Side-chain swaps in a nanobody designed against ribosomal protein L30E

The target was ribosomal protein L30E from Oscillospiraceae: MSVSKEKLFGLLTICRKAGRMTMGFDSVKESILTDKAKAVFLASDISAKTEKEVRFFADQKAVPVHCIDATIAEIEFSVGRKAGVIGICDEGFAKKLTELIG

The starting binder was this nanobody, numbered sequentially along its chain: QVQLQESGGGLVQAGGSLRLSCAASGRIFGILSVGWYRQAPGKERELVATILDDGSTFYADSVRGRFTIARDNAKNTVYLQMNSLNPEDTAVYYCNALDFPGSPGDFYDYWGQGTQVTVSS

The two are predicted to dock like this:
């Protein structure tokens, strides 16, 4: 990653405060199926089963899925909640997060 | 630590304009974003606008095209220009700064005390 984890966690925190972020498999799946999610981000240590299921639903709706260089524990420490799967429900935030990891 | 001082709130007629200011002081290095949030009575606090350290801006859909957020780095001040105000914009407006002192999980957000904006019909 060419940009620090600090900026990644900061932007995730802004997304959460703005009400533009869903966390956890069930909430993110719902946001994909209702056309709210604009991108999905996966913790580095989620199970292969969870990743496969998320990609299945996201692909059906053409929602991009990205892995981030952060574990579930690191996400919890930074944004206050355990989350292996994060949905971003805003095009602007999704684009910016994608640029930070790219 | 960072201290935020808000100003510019008040009473204005519908269709009017106000400009809010958020001046940051104290230890200023490491701020990722400065933003404005608002809370109307009986409602949850919501994002209005935010500006990142690289100049990127984000707006709530309800204010897009009417509000503009801008930063004056020389004054360490962020402005929210609010045009075409309507009664639904009535709320307490809070400035928020997100500061990252160097490590994941060691960030803090700072909030101002809020400034009332009241839009009369």
């Amino acid at each position: 990653m060419s940009v620090s984890k600090e900026k990644l966690f900061g932007l995730l925190t802004i997304c959460r405060k703005a009400g533009r972020m869903t966390m956890g498999f069930d909430s993110v799946k719902e946001s994909i199926l209702t056309d709210k999610a604009k991108a999905v981000f996966l913790a580095s240590d989620i199970s292969a089963k969870t990743e496969k299921e998320v990609r299945f639903f996201a692909d059906q709706k053409a929602v991009p899925v990205h892995c981030i260089d952060a574990t579930i524990a690191e996400i919890e420490f930074s944004v206050g909640r355990k989350a292996g799967v994060i949905g971003i429900c805003d095009e602007g935030f999704a684009k910016k997060l994608t640029e930070l990891i790219g | 630590q960072v201290q935020l001082q808000e100003s510019g709130g008040g009473l204005v007629q519908a269709g009017g304009s106000l400009r809010l200011s958020c001046a940051a002081s104290g230890r200023i290095f490491g701020i990722l974003s400065v933003g404005w949030y608002r809370q109307a009575p009986g409602k949850e606090r919501e994002l209005v606008a935010t500006i990142l350290d690289d100049g990127s801006t984000f707006y709530a859909d309800s204010v897009r095209g009417r509000f503009t957020i801008a930063r004056d780095n020389a004054k360490n001040t962020v402005y929210l220009q609010m045009n075409s105000l309507n009664p639904e914009d009535t709320a307490v407006y809070y400035c928020n700064a997100l500061d990252f002192p160097g490590s994941p999980g060691d960030f803090y957000d700072y909030w101002g005390q809020g400034t009332q904006v009241t839009v009369s019909s």

All structures and changes in binding described here were predicted by computation, and none was measured.

The first variant carried F58V in the binder's CDR2, where the phenylalanine had packed against the target's G92, F93 and K96. Predicted affinity declined sharply. The variant had no reliable bound pose, probably because a short, branched valine could not cover the stretch of helix that the ring had.

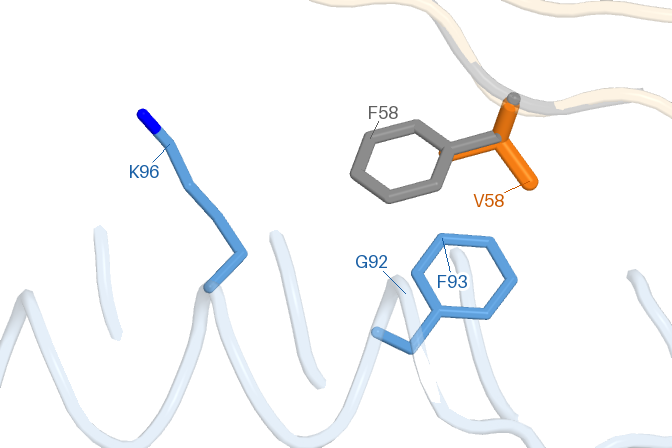
F58V laid onto the earlier design's pose beside G92, F93 and K96, with the old side chain gray, the new one orange and target residues blue. Each close-up shows one of several predicted models, with close polar atoms joined by dashes; some don't hold up in repeat predictions, and the text doesn't count them.

D109S replaced a CDR3 aspartate that formed a salt bridge with the target's K17. In the modelled complex, this swap reduced affinity greatly. No convincing pose emerged, which suggested that a small, neutral hydroxyl was a poor substitute for the negative charge facing that lysine.

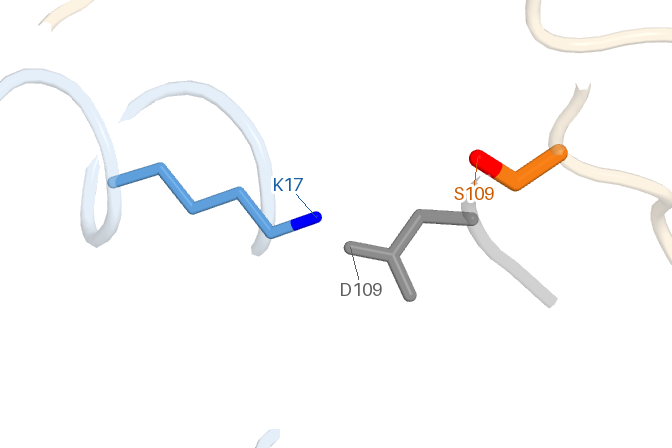
D109S beside the target's K17.

D54E lengthened a CDR2 side chain that was paired with the target's K96 in another salt bridge. The variant was predicted to be a weaker binder than the baseline, which was still the starting design. Its placement on the target was uncertain. Glutamate kept the charge, so the extra carbon may have put the carboxylate in a less useful spot.

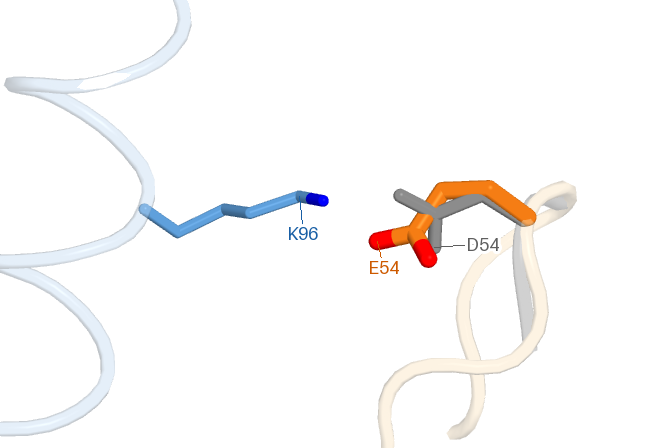
D54E laid onto the earlier design's pose, with the target's K96.

In CDR1, S33V swapped out a serine that only grazed the target's I14. The binder's predicted grip loosened. Valine might seem a natural partner for isoleucine, but the variant had no dependable pose, and that faint original contact did not explain the loss.

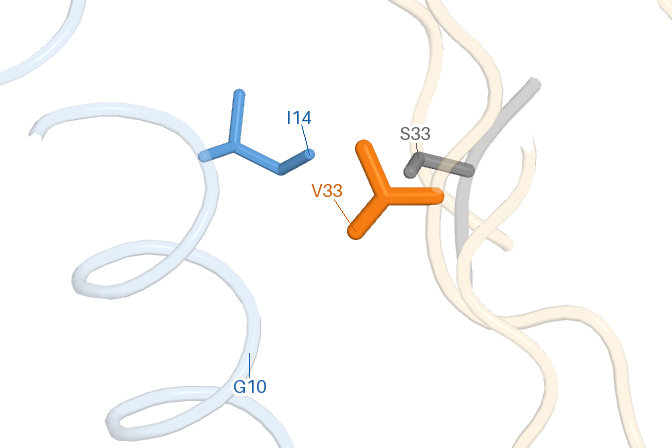
S33V near the target's G10 and I14.

D106A removed a CDR3 aspartate that had no lasting contact with the target. Computed affinity improved, and this variant became the baseline. The alanine brushed the target's F77. So light a touch seemed unlikely to be the whole story, and shedding an unpaired charge near a hydrophobic surface may have mattered more.

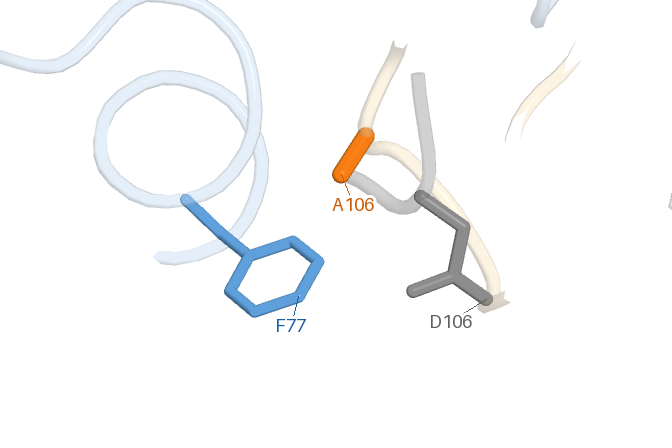
D106A beside the target's F77.

With A106 in place, D54L put leucine where the binder's aspartate met the target's K96. The swap was predicted to cut affinity heavily. The model gave no trustworthy pose. Leucine is branched much like aspartate but cannot form a salt bridge, and since glutamate had cost less, the charge appeared to be a large part of this position's value.

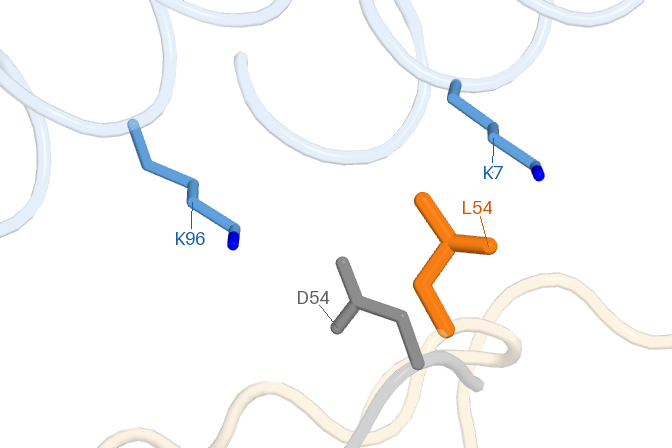
D54L with the target's K7 and K96.

F107Y added a hydroxyl to a CDR3 ring that rested on the target's E6, F9 and G10. The variant was expected to bind about as well as the baseline, and it was not kept. The tyrosine still lay against F9 and G10, traded E6 for T13, and hydrogen-bonded to that threonine. The new bond may have done no more than offset the lost contact and the cost of pulling a hydroxyl out of water.

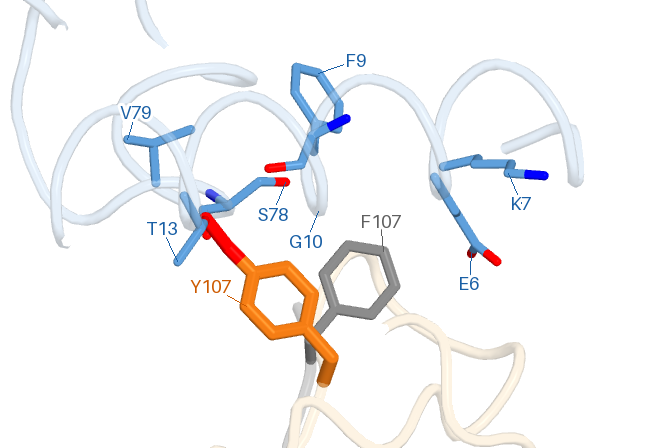
F107Y among target residues including E6, F9, G10 and T13.

F58M put a flexible chain in place of the binder ring that covered the target's G92, F93 and K96. This loosened the modelled grip. Methionine held on to F93 alone, and the binder's framework residue Y37 came away from the target's K17. Its length may explain why it fared less badly than valine, though it lacked the ring's broad face.

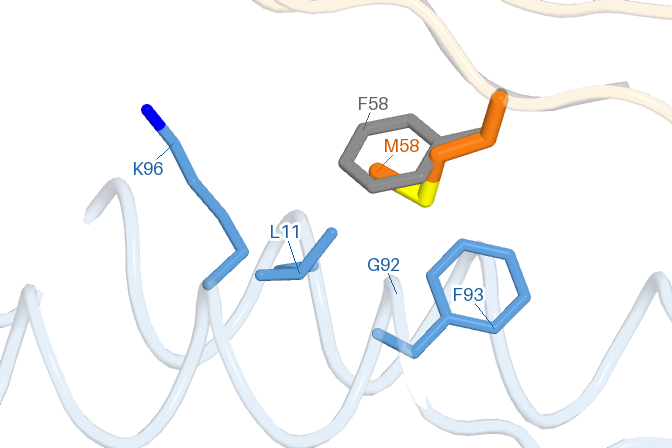
F58M with the target's L11, G92, F93 and K96.

L32F enlarged a CDR1 leucine that, in the current baseline, leaned on the target's K7. Predicted affinity rose, and F32 joined A106 in the baseline. The phenylalanine kept K7 and also spread over G10, L11 and I14, along one face of a target helix. Glycine has no side chain, so G10 probably left room for a flat ring to settle among its hydrophobic neighbors.

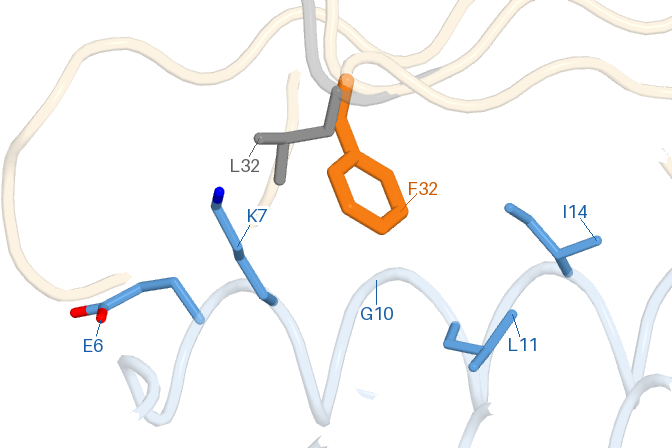
L32F with target residues including K7, G10, L11 and I14.

G105I gave a bulky side chain to a CDR3 glycine that only skimmed the target's E6 and F77. The computed effect was a reduction in affinity. Isoleucine packed against the target's M1, F9 and F77 and made a backbone hydrogen bond to S78, but the binder's T50 lost its contact with the target's F93. The added bulk may have shifted the whole binder, or the loop may have needed glycine's backbone freedom.

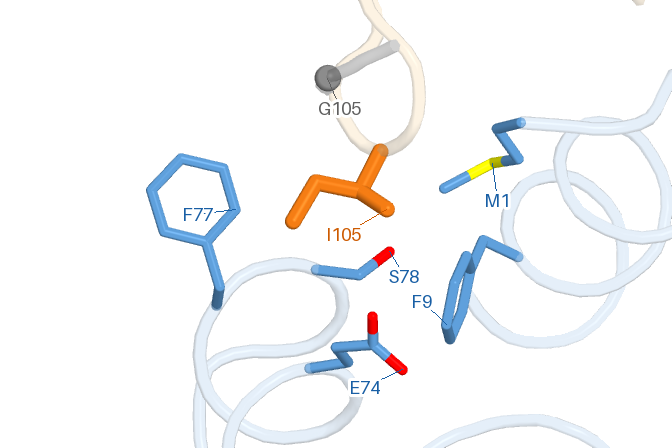
G105I with the target's M1, F9, E74, F77 and S78.

F107R brought a positive charge to the CDR3 position whose ring now sat mainly on the target's G10. The variant was a weaker predicted binder than the baseline. Arginine hydrogen-bonded to the target's T13 and to the backbone of S78, and also packed against S78. Elsewhere, the binder's L98 gained contact with G10, while its T50 again left the target's F93. Since tyrosine had been tolerated, the site seemed to value an aromatic ring above extra hydrogen bonds.

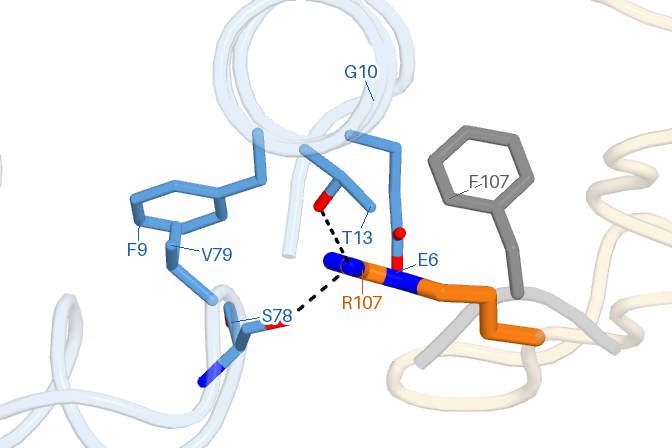
F107R among target residues including G10, T13 and S78.

F58L offered leucine to the target's G92, F93 and K96 in place of the binder's phenylalanine. The predicted grip slackened a great deal. Leucine reached G92 and F93 but missed K96. The binder's T50 and L98 also lost the target's F93 and T13, respectively, and its D61 ended up near the target's D90, a meeting of like charges. The smaller side chain seemed to let the binder settle into a less favorable position.

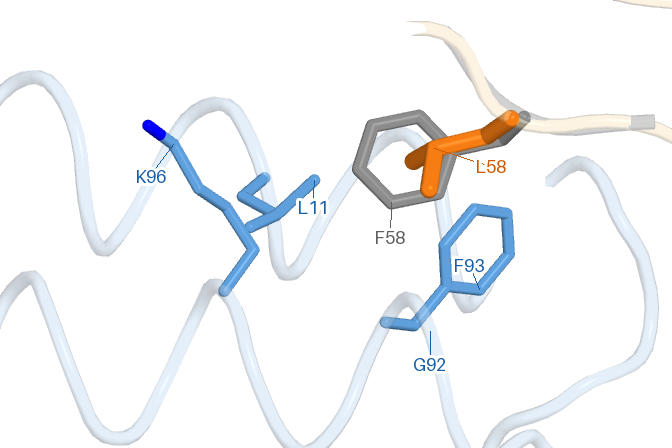
F58L with the target's L11, G92, F93 and K96.

L52V shortened a CDR2 leucine that lay against the target's K96. Modelled affinity declined. Valine gave up K96 and made only glancing contact with the target's I14. The binder's F58 picked up the target's L11, but its T50 slipped off F93. A lysine has a long hydrocarbon stem behind its charge, and leucine probably had the reach to pack against it where valine did not.

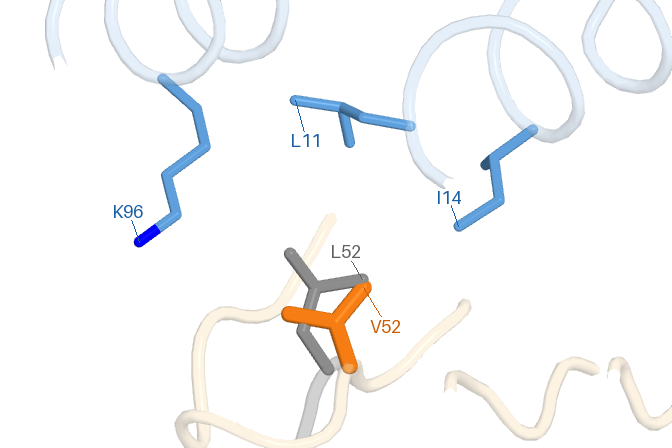
L52V with the target's L11, I14 and K96.

F58P exchanged the aromatic ring over the target's G92, F93 and K96 for proline's small, saturated one. The swap was strongly affinity-reducing in the prediction, with no reliable pose. Proline offered little surface for that patch, and its constrained backbone may also have disturbed the binder's strand.

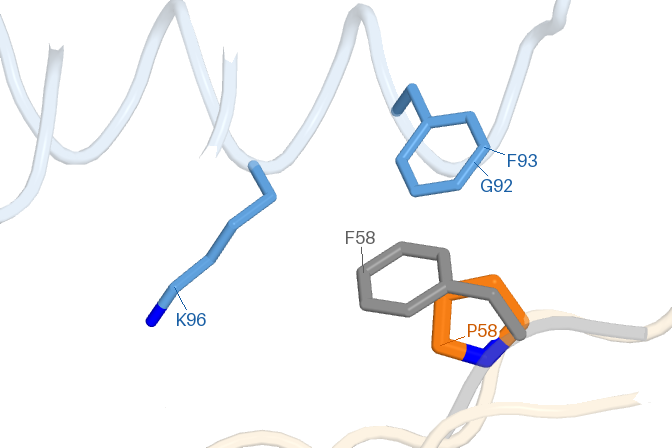
F58P beside the target's G92, F93 and K96.

F58Q placed a polar amide at the same CDR2 position, again replacing the ring on the target's G92, F93 and K96. The variant was computed to be a far weaker binder than the baseline, and it could not be placed with confidence. Glutamine is roughly as long as methionine, but its polar tip was presumably a poorer match for the target's F93.

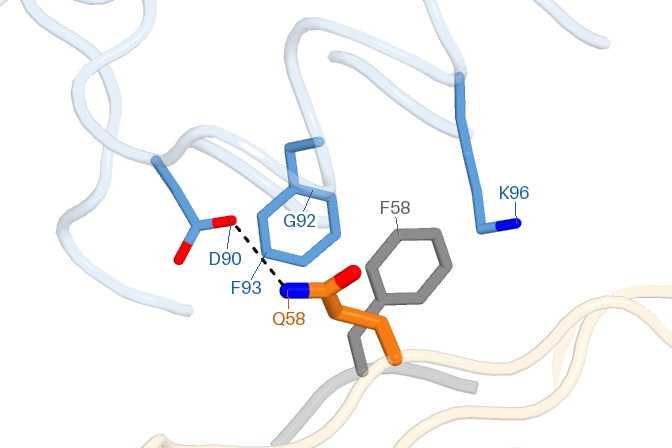
F58Q with the target's D90, G92, F93 and K96.

D54Q put a neutral amide in place of the binder's aspartate opposite the target's K96. The expected grip loosened greatly, and the pose was again uncertain. Glutamine can form hydrogen bonds and resembles glutamate in shape, yet it fell in with leucine. Together, these swaps suggested that the position needed a negative charge first and aspartate's shorter reach second.

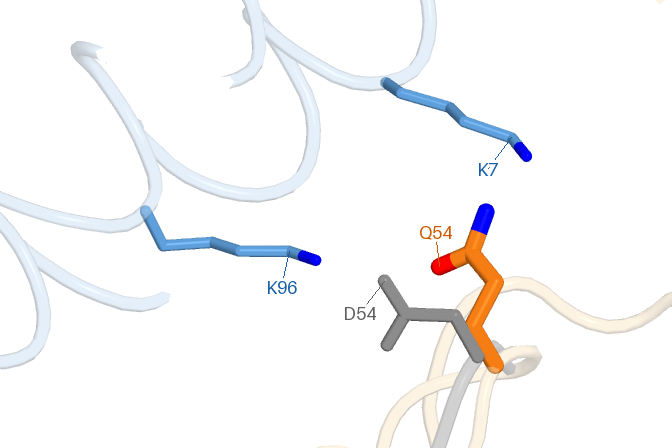
D54Q with the target's K7 and K96.

D99V replaced a CDR3 aspartate that made no consistent contact with the target. Predicted affinity improved, and V99 was carried into the baseline. The valine had no steady contact either, but its neighbors gained some: the binder's L98 packed against the target's K17, F100 against K7, and P104 against F77. The effect looked indirect, perhaps because valine, which favors an extended backbone, helped shape the loop for the target.

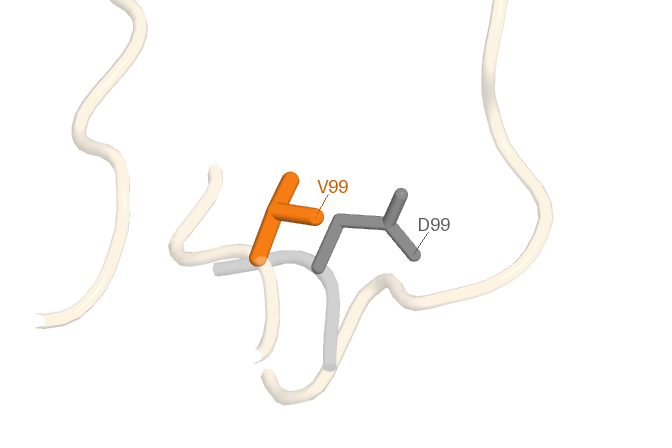
D99V, with no target residue close enough to be drawn.

G105V put a compact, branched side chain on the CDR3 glycine, which now lightly touched the target's F77 and S78. In the modelled complex, the swap lowered affinity. Valine packed against the target's M1 and F9, and the binder's F58 gained the target's L11. However, the binder's T50, F100 and F107 lost the target's F93, K7 and E6, respectively. As with isoleucine, local packing apparently came at the expense of the wider fit.

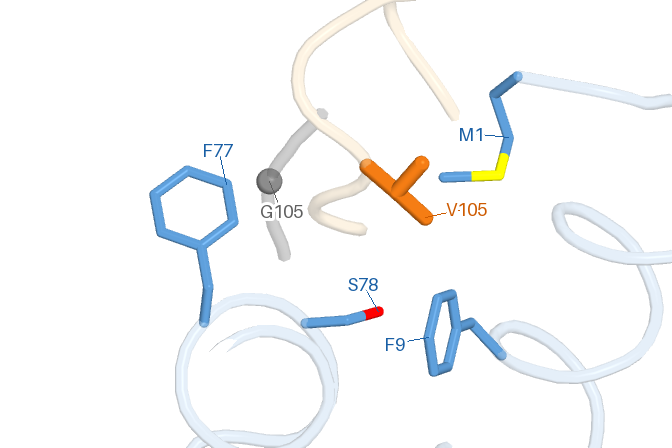
G105V with the target's M1, F9, F77 and S78.

G105L tried leucine, which branches farther from the backbone, at the same glycine beside the target's F77 and S78. This variant was predicted to bind more weakly than the baseline. Leucine packed against the target's F9, E74 and F77 and formed a backbone hydrogen bond to S78, while the binder's P104 lost F77. Moving the branch had not helped, which suggested that the loop depended on glycine's small size or flexibility.

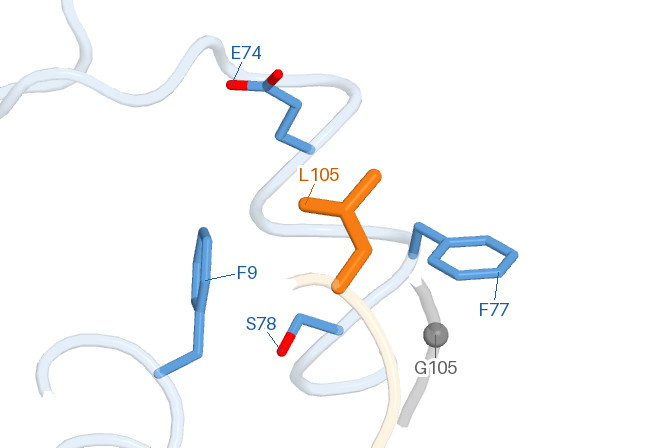
G105L with the target's F9, E74, F77 and S78.

The best design overall carried L32F, D99V and D106A. It was predicted to bind far better than the starting nanobody, and its interface was modelled with confidence. Its sequence was: QVQLQESGGGLVQAGGSLRLSCAASGRIFGIFSVGWYRQAPGKERELVATILDDGSTFYADSVRGRFTIARDNAKNTVYLQMNSLNPEDTAVYYCNALVFPGSPGAFYDYWGQGTQVTVSS

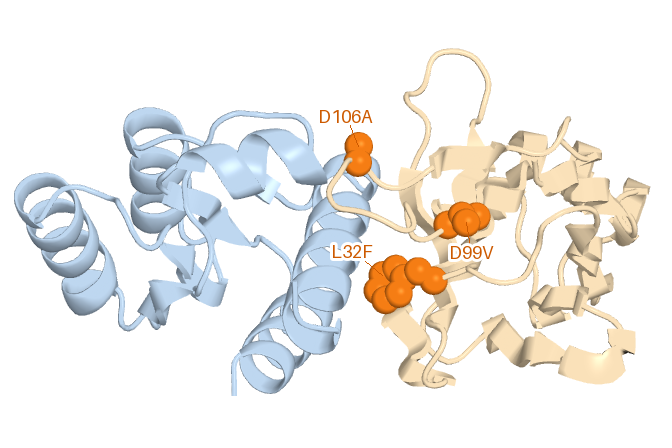
The whole final complex, with the target pale blue, the binder pale orange and the side chains that differ from the start shown as orange spheres.

For this target, the predictions favored flat rings laid over its helical glycines. The binder's F58 covered the target's G92, F93 and K96, and every substitute tried there fell short. On the helix carrying the target's G10, phenylalanine beat leucine at binder position 32, while position 107 accepted phenylalanine or tyrosine. Other binder residues filled in around these rings, with L52 on the target's K96, L47 and T50 on F93, L98 on T13, I14 and K17, F100 on E6 and K7, and P104 on F77. Of these, only L52 was varied, and it did better than the shorter valine.

The predictions also favored aspartates facing the target's lysines, with the binder's D54 on K96 and D109 on K17. The binder's D53 paired with the target's K7 as well, though it was never swapped. Aspartates without a partner were another matter, and binder positions 99 and 106 did better as valine and alanine. The changes to avoid were giving up the rings at 58 or 107, neutralizing 54 or 109, lengthening 54, and putting valine at 33 or a branched hydrophobic residue at 105. In these models, a new contact was worth little if it disturbed the fit elsewhere.